Target, ORF41: MEFPGADKVIVLDTAVGGGKMKHLALRKPMPGDLRGLKLLDVIQMDAGAVANLVPRIALNGFTAQHFYQLEPADLLEVMTEVATFFTKEQLPTQ

Starting nanobody, numbered sequentially along the chain: DVQLQASGGGSVQAGGSLRLSCVASQNINIFPVMGWYRQVPGSQRERVALIYGDAGYPAGSVEGRFTISRDNAKNSIYLQMNNLKPEDSAVYYCRALGLSLYWGQGTQVTVSS

This is the structural model for those sequences.
């Protein structure tokens, strides 16, 4: 994968940044990345909170400006995947 | 404890249709986002469609062919898959984001030319 250190890589349906940004590569957030933010706002997918958090944990130069260019399907995917950093994964029981 | 049961997979000819169902063991209004993902062996799971409330958001690769919907009374989401192509062949998984991230077991879709 071309994004070493990423814990999540999101492939956008519609590139942002004048067509240059097709991916969002994210590392896991650390407590310092949440300074000035309410964790609950991020978990509840508040667009302003996610727009502020994403550039702090992006590995490929993804900015808040790129975030505000996201088409609705991409926006929903990005906000969902950011929220999943703060949820535990539960696999199906057999 | 939340369980998701996906069904409706099968074998069809290219151009055919299938409808996948995902039934939750709890009321689905507690999940802000649900959706379908698919995976072929050796690849990462790929987003197929997400649903937020009543609004469906198919991935670009399936837009115009696949529709995601929900029925709260049946605690279910559905994926209507039309004009199927061989590249749609995969194991399809439903996922719900709630207090945890819940996955269903996969259902195989095989599209032959």
């Amino acid at each position: 994968m071309e994004f070493p250190g990423a814990d999540k890589v999101i492939v956008l349906d519609t590139a942002v940044g004048g067509g240059k940004m097709k991916h969002l590569a994210l590392r896991k957030p650390m407590p310092g990345d949440l300074r000035g933010l309410k964790l609950l706002d991020v978990i509840q997918m508040d667009a302003g909170a996610v727009a502020n958090l994403v550039p702090r944990i992006a590995l490929n130069g993804f900015t808040a400006q790129h975030f505000y260019q996201l088409e609705p399907a991409d926006l929903l995917e990005v906000m969902t995947e950011v929220a999943t950093f703060f949820t535990k994964e539960q696999l199906p029981t057999q | 404890d939340v369980q998701l049961q996906a069904s409706g997979g099968g074998s069809v000819q290219a151009g055919g249709s299938l409808r996948l169902s995902c039934v939750a063991s709890q009321n689905i209004n507690i999940f802000p986002v649900m959706g379908w993902y698919r995976q072929v062996p050796g690849s990462q799971r790929e987003r197929v469609a997400l649903i937020y409330g009543d609004a469906g958001y198919p991935a670009g690769s399936v837009e115009g062919r696949f529709t995601i919907s929900r029925d709260n009374a049946k605690n279910s989401i559905y994926l209507q898959m039309n004009n199927l192509k061989p590249e749609d062949s995969a194991v399809y998984y439903c996922r719900a984001l709630g207090l945890s991230l819940y996955w269903g077991q996969g259902t195989q879709v095989t599209v032959s030319s």

All structures and binding changes described here were computed rather than measured.

## Variant 1

Ser100Gln/Tyr102Phe, in the binder's CDR3, ranked level with the starting design, which remained the parent. Ser100 had only grazed the target, whereas Gln100 packed against and hydrogen-bonded to target Gln90. Phe102 lay against Gln90 as tyrosine had. An added hydrogen bond need not help, since it often just replaces one to water.

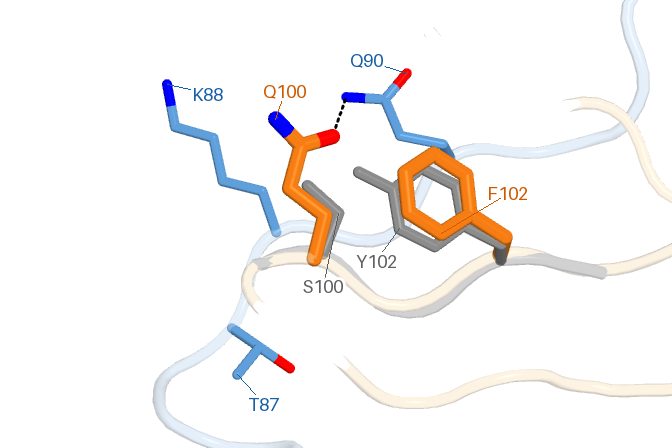
Ser100Gln/Tyr102Phe near target Thr87, Lys88 and Gln90, with old side chains gray, new ones orange and target residues blue. Throughout, dashed lines are the polar contacts of just the one model drawn; the discussion ignores those that don't recur across predictions.

## Variant 2

Leu50Phe/Leu101Tyr ranked far lower and was discarded. In the parent, CDR2's Leu50 packed against target Leu76 and Glu77, while CDR3's Leu101 touched target Thr84 and Glu89 and made backbone hydrogen bonds with Lys88 and Gln90. The variant could not be placed reliably on the target, so crowding by either ring remained conjecture.

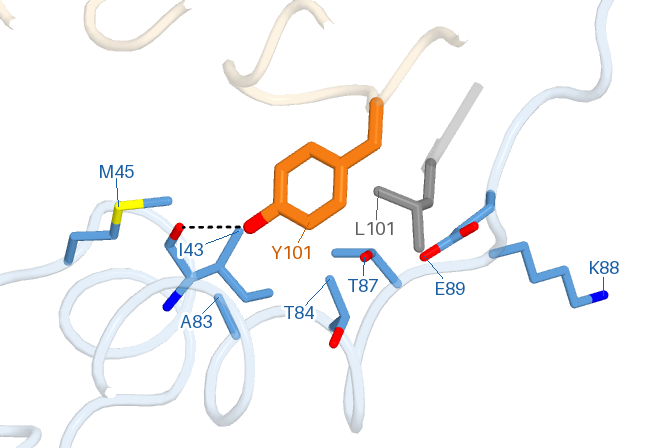
Leu101Tyr with target Thr84, Thr87, Lys88 and Glu89.

## Variant 3

Tyr52Arg, in CDR2, was predicted to improve binding and became the parent. Both side chains packed against target Leu76, so the contacts did not explain the gain. Arginine can, however, lay its hydrocarbon stem on a nonpolar surface while leaving its charged tip free.

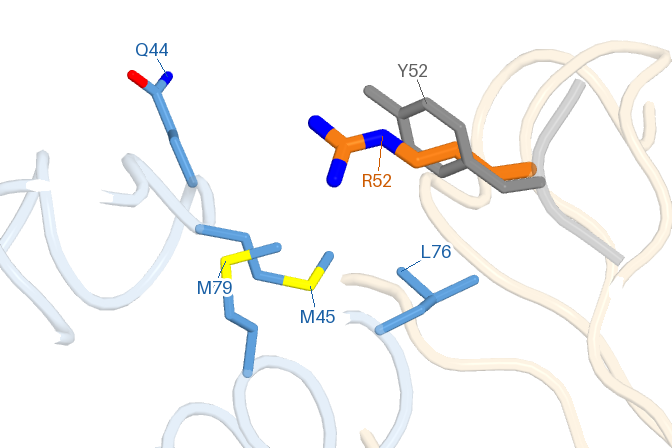
Tyr52Arg with target Gln44, Met45, Leu76 and Met79.

## Variant 4

Leu99Lys/Leu101Phe, in CDR3, underperformed heavily in silico and was dropped. Lys99, like the leucine before it, only brushed target Thr87. Phe101 kept the backbone bonds and spread from target Thr84 onto Ala83, Thr87 and Glu89, while binder Leu97 shifted from target Thr87 to Thr80. The ring may have displaced its neighbor, though the lysine could also have been responsible.

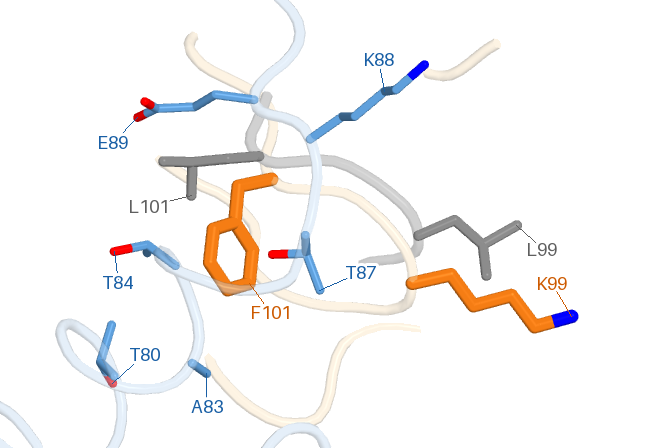
Leu99Lys/Leu101Phe with target Ala83, Thr84, Thr87 and Glu89.

## Variant 5

The predicted effect of Ile30Ser/Ser100Val was neutral, and the parent stood. Neither residue at CDR1 position 30 had a lasting target contact. Val100 extended serine's packing on target Gln90 to Lys88 and Glu89, and binder Leu101 also met Glu89. Nonpolar contact with such polar residues apparently offered little.

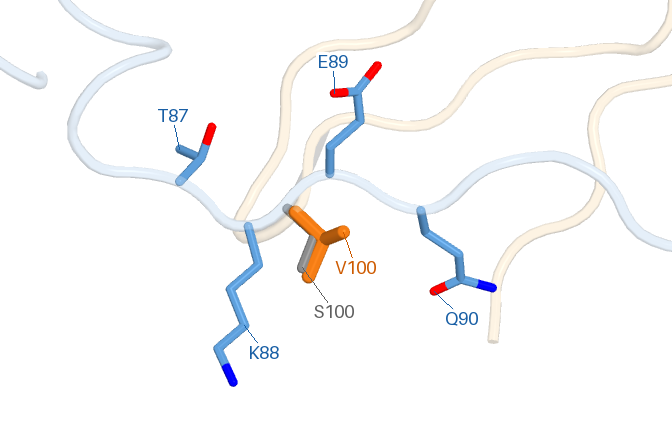
Ser100Val with target Thr87, Lys88, Glu89 and Gln90.

## Variant 6

Arg95Thr, in CDR3, was computed to be unfavorable and was rejected. Arg95 had formed a salt bridge with Glu81 on a target helix, whereas the short, uncharged threonine made no steady contact. Binder Trp103 also lost its packing on target Glu89. With only one edit, the decline could be assigned to position 95, most likely through the lost bridge.

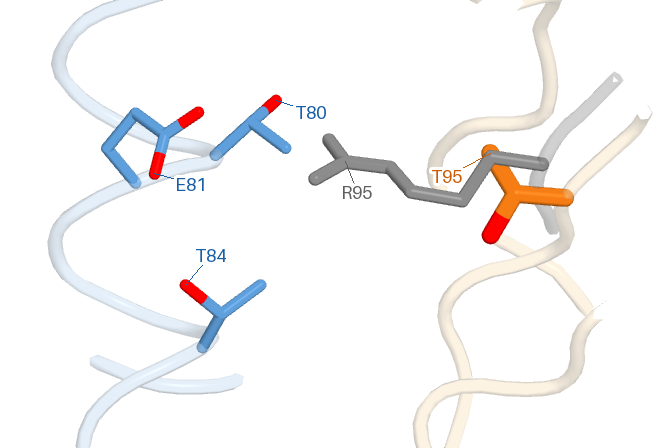
Arg95Thr with target Thr80, Glu81 and Thr84.

## Variant 7

Pro32Ala/Arg95Lys ranked lower and was not kept. In CDR1, alanine skimmed target Met45 just as proline had. Lys95 preserved the positive charge but not the bridge to target Glu81, and binder Trp103 lost its backbone bond to target Gln90. Arginine's reach and broad guanidinium group probably mattered beyond charge, although the alanine's share was unknown.

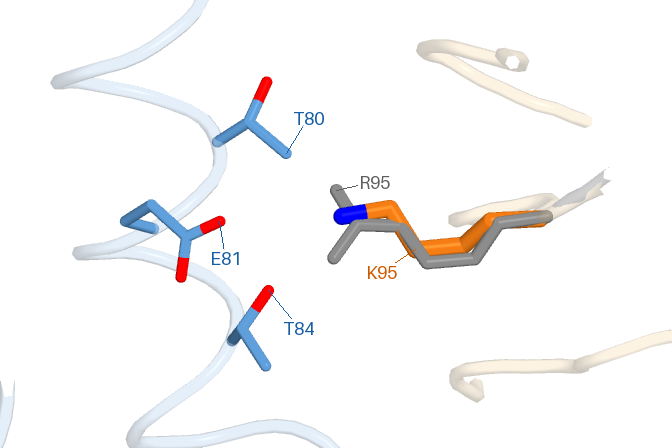
Arg95Lys with target Thr80, Glu81 and Thr84.

## Variant 8

Leu99Met/Leu101Pro was predicted to impair binding severely and was set aside. No trustworthy pose emerged. Leu99 had hardly met the target, but Leu101 had bonded to the backbone of target Lys88 and Gln90. Proline lacks an amide hydrogen and restricts the chain, making it the likelier cause.

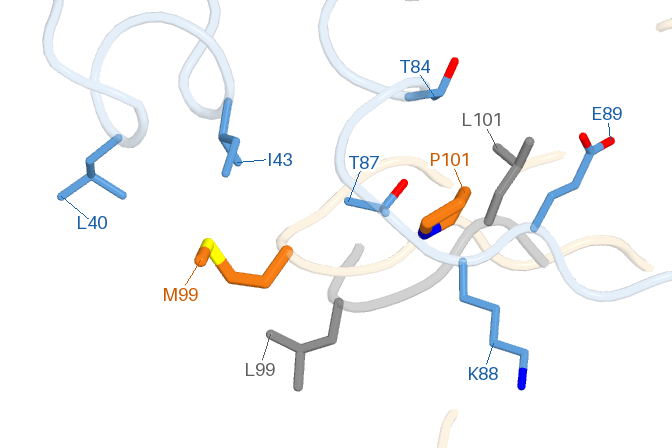
Leu99Met/Leu101Pro with target Thr84, Thr87, Lys88 and Glu89.

## Variant 9

Arg95Lys/Leu97Glu was computed to be strongly unfavorable, leaving the parent unchanged. Lys95 again failed to bridge to target Glu81, and binder Trp103 again lost its backbone bond. Where CDR3's Leu97 had rested on target Thr87, Glu97 touched Met45 and hydrogen-bonded to Thr84. The drop exceeded that of variant 7, suggesting that these bonds did not repay placing a carboxylate in a partly nonpolar site.

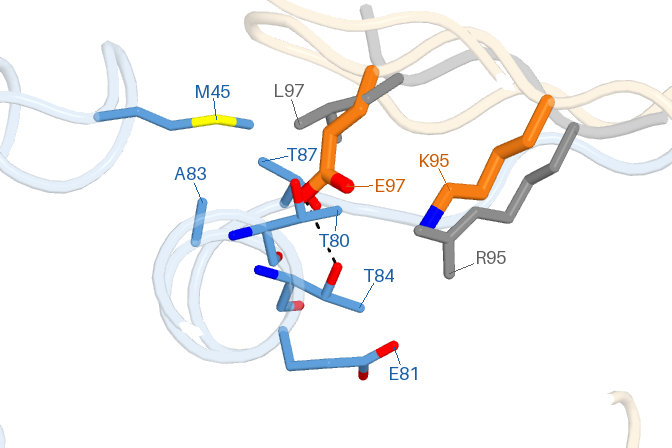
Arg95Lys/Leu97Glu with target Met45, Glu81, Thr84 and Thr87.

## Variant 10

Pro32Tyr/Leu101Asp outperformed the parent in silico and replaced it. Proline had scarcely reached target Met45, but Tyr32 packed across Ile43, Gln44 and Met45. Binder Val33 also gained contact with target Leu76 and Thr80, and binder Leu97 with Met45. Asp101 kept the Thr84 contact and backbone bonds, despite lying near the like charge of target Glu89. The wider CDR1 packing was a plausible source of the gain, but neither edit was tested alone.

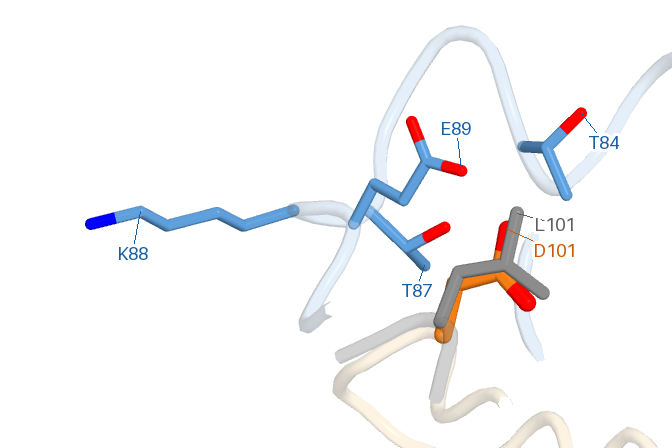
Leu101Asp with target Thr84, Thr87, Lys88 and Glu89.

## Variant 11

Asn29Ser, in CDR1, left the ranking essentially unchanged and was not adopted. Neither side chain engaged the target steadily, so there was presumably little to gain or lose.

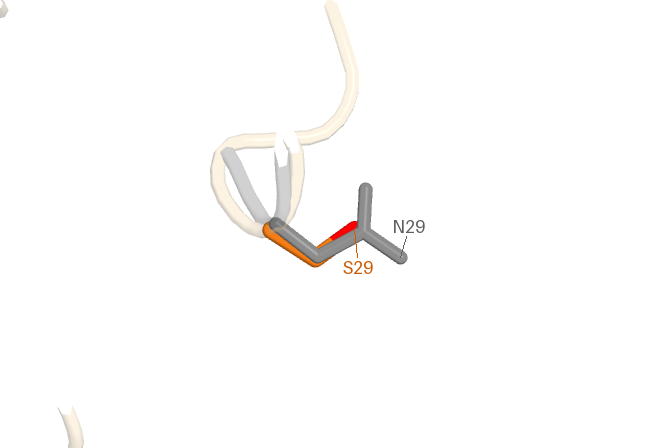
Asn29Ser, with no target residue close enough to be drawn.

## Variant 12

The predicted effect of Arg52Ile/Asp101Thr was strongly negative, and the parent stayed. The shorter, branched Ile52 nearly lost arginine's contact with target Leu76. Thr101 kept the backbone bonds, removed the charge near target Glu89 and hydrogen-bonded to Thr87. Meanwhile, the packing that binder Val33 and Leu97 had gained in variant 10 vanished, and binder Arg95 lay near the like-charged target Lys8. Loosening around Leu76 may have outweighed any benefit at 101.

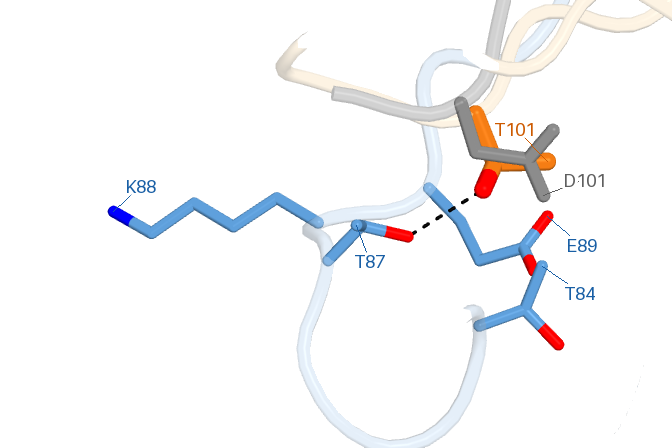
Asp101Thr with target Thr84, Thr87, Lys88 and Glu89.

## Variant 13

Pro58Ala/Ser100Val ranked higher and was carried forward. CDR2's Ala58 lay lightly against target Ala73, as proline had, and also Asp13, while Val100 only grazed target Lys88 and Gln90. Elsewhere, binder Asp1 hydrogen-bonded to target Gln90 and binder Trp103 packed on target Leu91, though binder Leu97 left target Met45. The gain thus seemed indirect, perhaps a subtle reseating of the nanobody, and could not be credited to either edit.

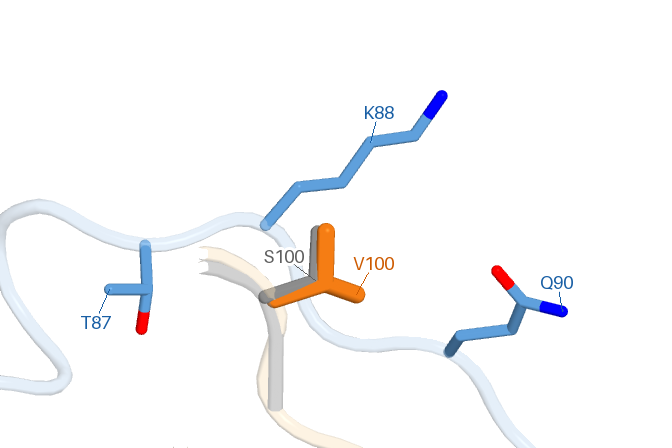
Ser100Val with target Thr87, Lys88 and Gln90.

## Variant 14

Tyr32Pro/Asp101Leu, which restored two starting residues, ranked far lower and was discarded. Pro32 gave up tyrosine's packing on target Ile43 and Gln44. Binder Val33 lost target Leu76 and Thr80, and binder Leu97 also lost Thr80. Leu101 kept the backbone bonds and packed on target Glu89. This mirrored variant 10, supporting the pair without separating its members.

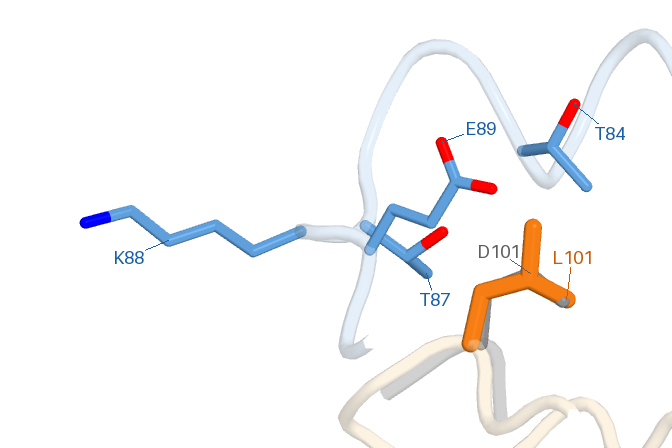
Asp101Leu with target Thr84, Thr87, Lys88 and Glu89.

## Variant 15

Tyr57Pro/Ala59Pro, in CDR2, underperformed by a wide margin in silico and was rejected. Tyr57 had covered target Pro72, Ala73 and Leu76, a nonpolar patch that Pro57 left bare. Pro59 packed on Ala73, whereas alanine had only brushed target Asp13. Hydrogen bonds from binder Gly60 to Asp13 and from binder Arg52 to the target Gln44 backbone disappeared. Both the missing ring and a stiffened loop could have contributed.

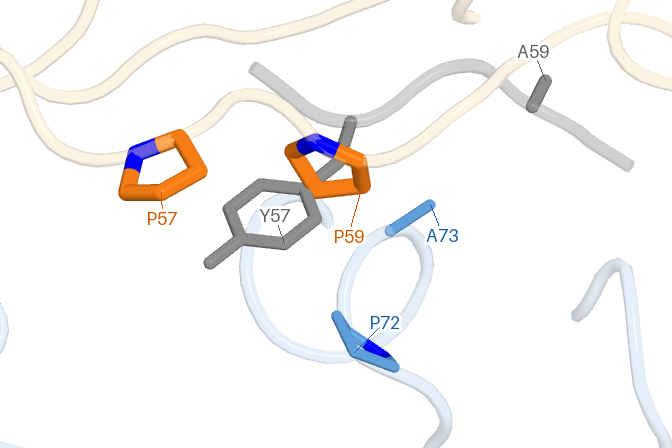
Tyr57Pro/Ala59Pro near target Pro72 and Ala73, with the old binder laid onto the new pose.

## Variant 16

Arg52Leu was predicted to impair binding, so arginine stayed. In this parent, Arg52 both packed on target Leu76 and hydrogen-bonded to the backbone of Gln44 and Met45. Leucine kept only the packing, while binder Tyr32 lost target Ile43 and binder Val33 lost target Thr80. Arginine's polar tip therefore appeared to secure this region, which would also fit its advantage over tyrosine and the result with isoleucine.

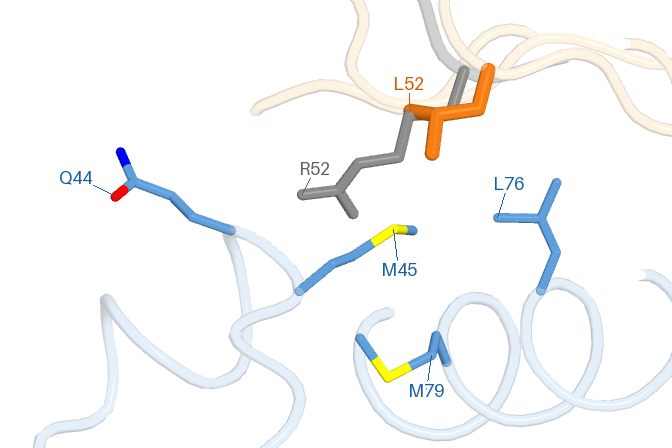
Arg52Leu with target Gln44, Met45, Leu76 and Met79.

## Variant 17

Leu50Met/Asp101Leu was computed to be unfavorable and was not retained. Met50 kept leucine's contacts with target Leu76 and Glu77 and added Thr80, which binder Leu97 lost. Leu101 preserved the backbone bonds and packed on target Glu89, while binder Gln105 lost its packing on target Gln94. The decline was milder than in variant 14, hinting that Tyr32 mattered there, although the contributions of Met50 and Leu101 remained unresolved.

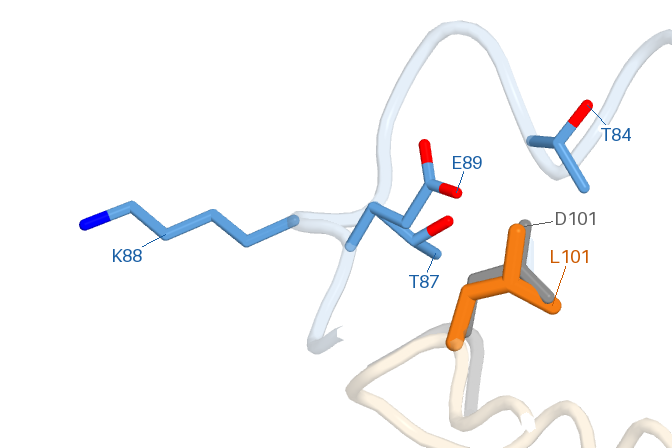
Asp101Leu with target Thr84, Thr87, Lys88 and Glu89.

## What the predictions favor

The best design was variant 13, carrying Pro32Tyr/Tyr52Arg/Pro58Ala/Ser100Val/Leu101Asp. It ranked far above the start, with a confidently modelled interface.

Final sequence: DVQLQASGGGSVQAGGSLRLSCVASQNINIFYVMGWYRQVPGSQRERVALIRGDAGYAAGSVEGRFTISRDNAKNSIYLQMNNLKPEDSAVYYCRALGLVDYWGQGTQVTVSS

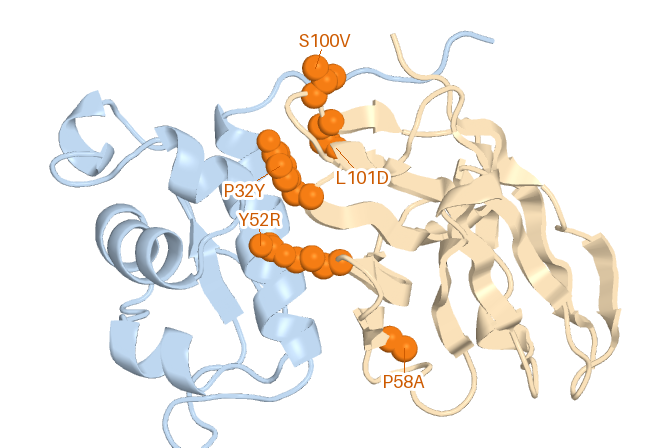
The whole final complex, with the target pale blue, the binder pale orange and side chains that differ from the start as orange spheres.

The predictions favored arginine at binder positions 52 and 95, the clearest preferences because single edits tested them. Arg52 combined packing on target Leu76 with bonds to the Gln44 and Met45 backbone, and Arg95 bridged to target Glu81. Framework Arg47, never varied, paired with target Asp13, Asp74 and Glu77.

Around the target's helices, the favored design used aromatic and aliphatic side chains: Tyr32 on target Ile43 and Gln44, Tyr57 on target Pro72, Ala73 and Leu76, and Val33, Leu50 and Leu97 across a surface including target Met45, Leu76, Thr80 and Thr84.

Along the target's C-terminal loop, binder positions 101 and 103 paired backbone to backbone with target Lys88 and Gln90. Aspartate served at 101 alongside Tyr32, though its own contribution was never isolated. Binder positions 29, 30, 100 and 102 seemed tolerant of the edits tried.

The predictions argued against replacing Arg52 with an aliphatic residue or Arg95 with threonine. From paired edits only, they also cautioned against lysine at 95, glutamate at 97, aromatic rings at 50 or 101, and proline at 32, 57, 59 or 101. Extra contacts were no dependable sign of better predicted binding, especially when these core interactions were lost.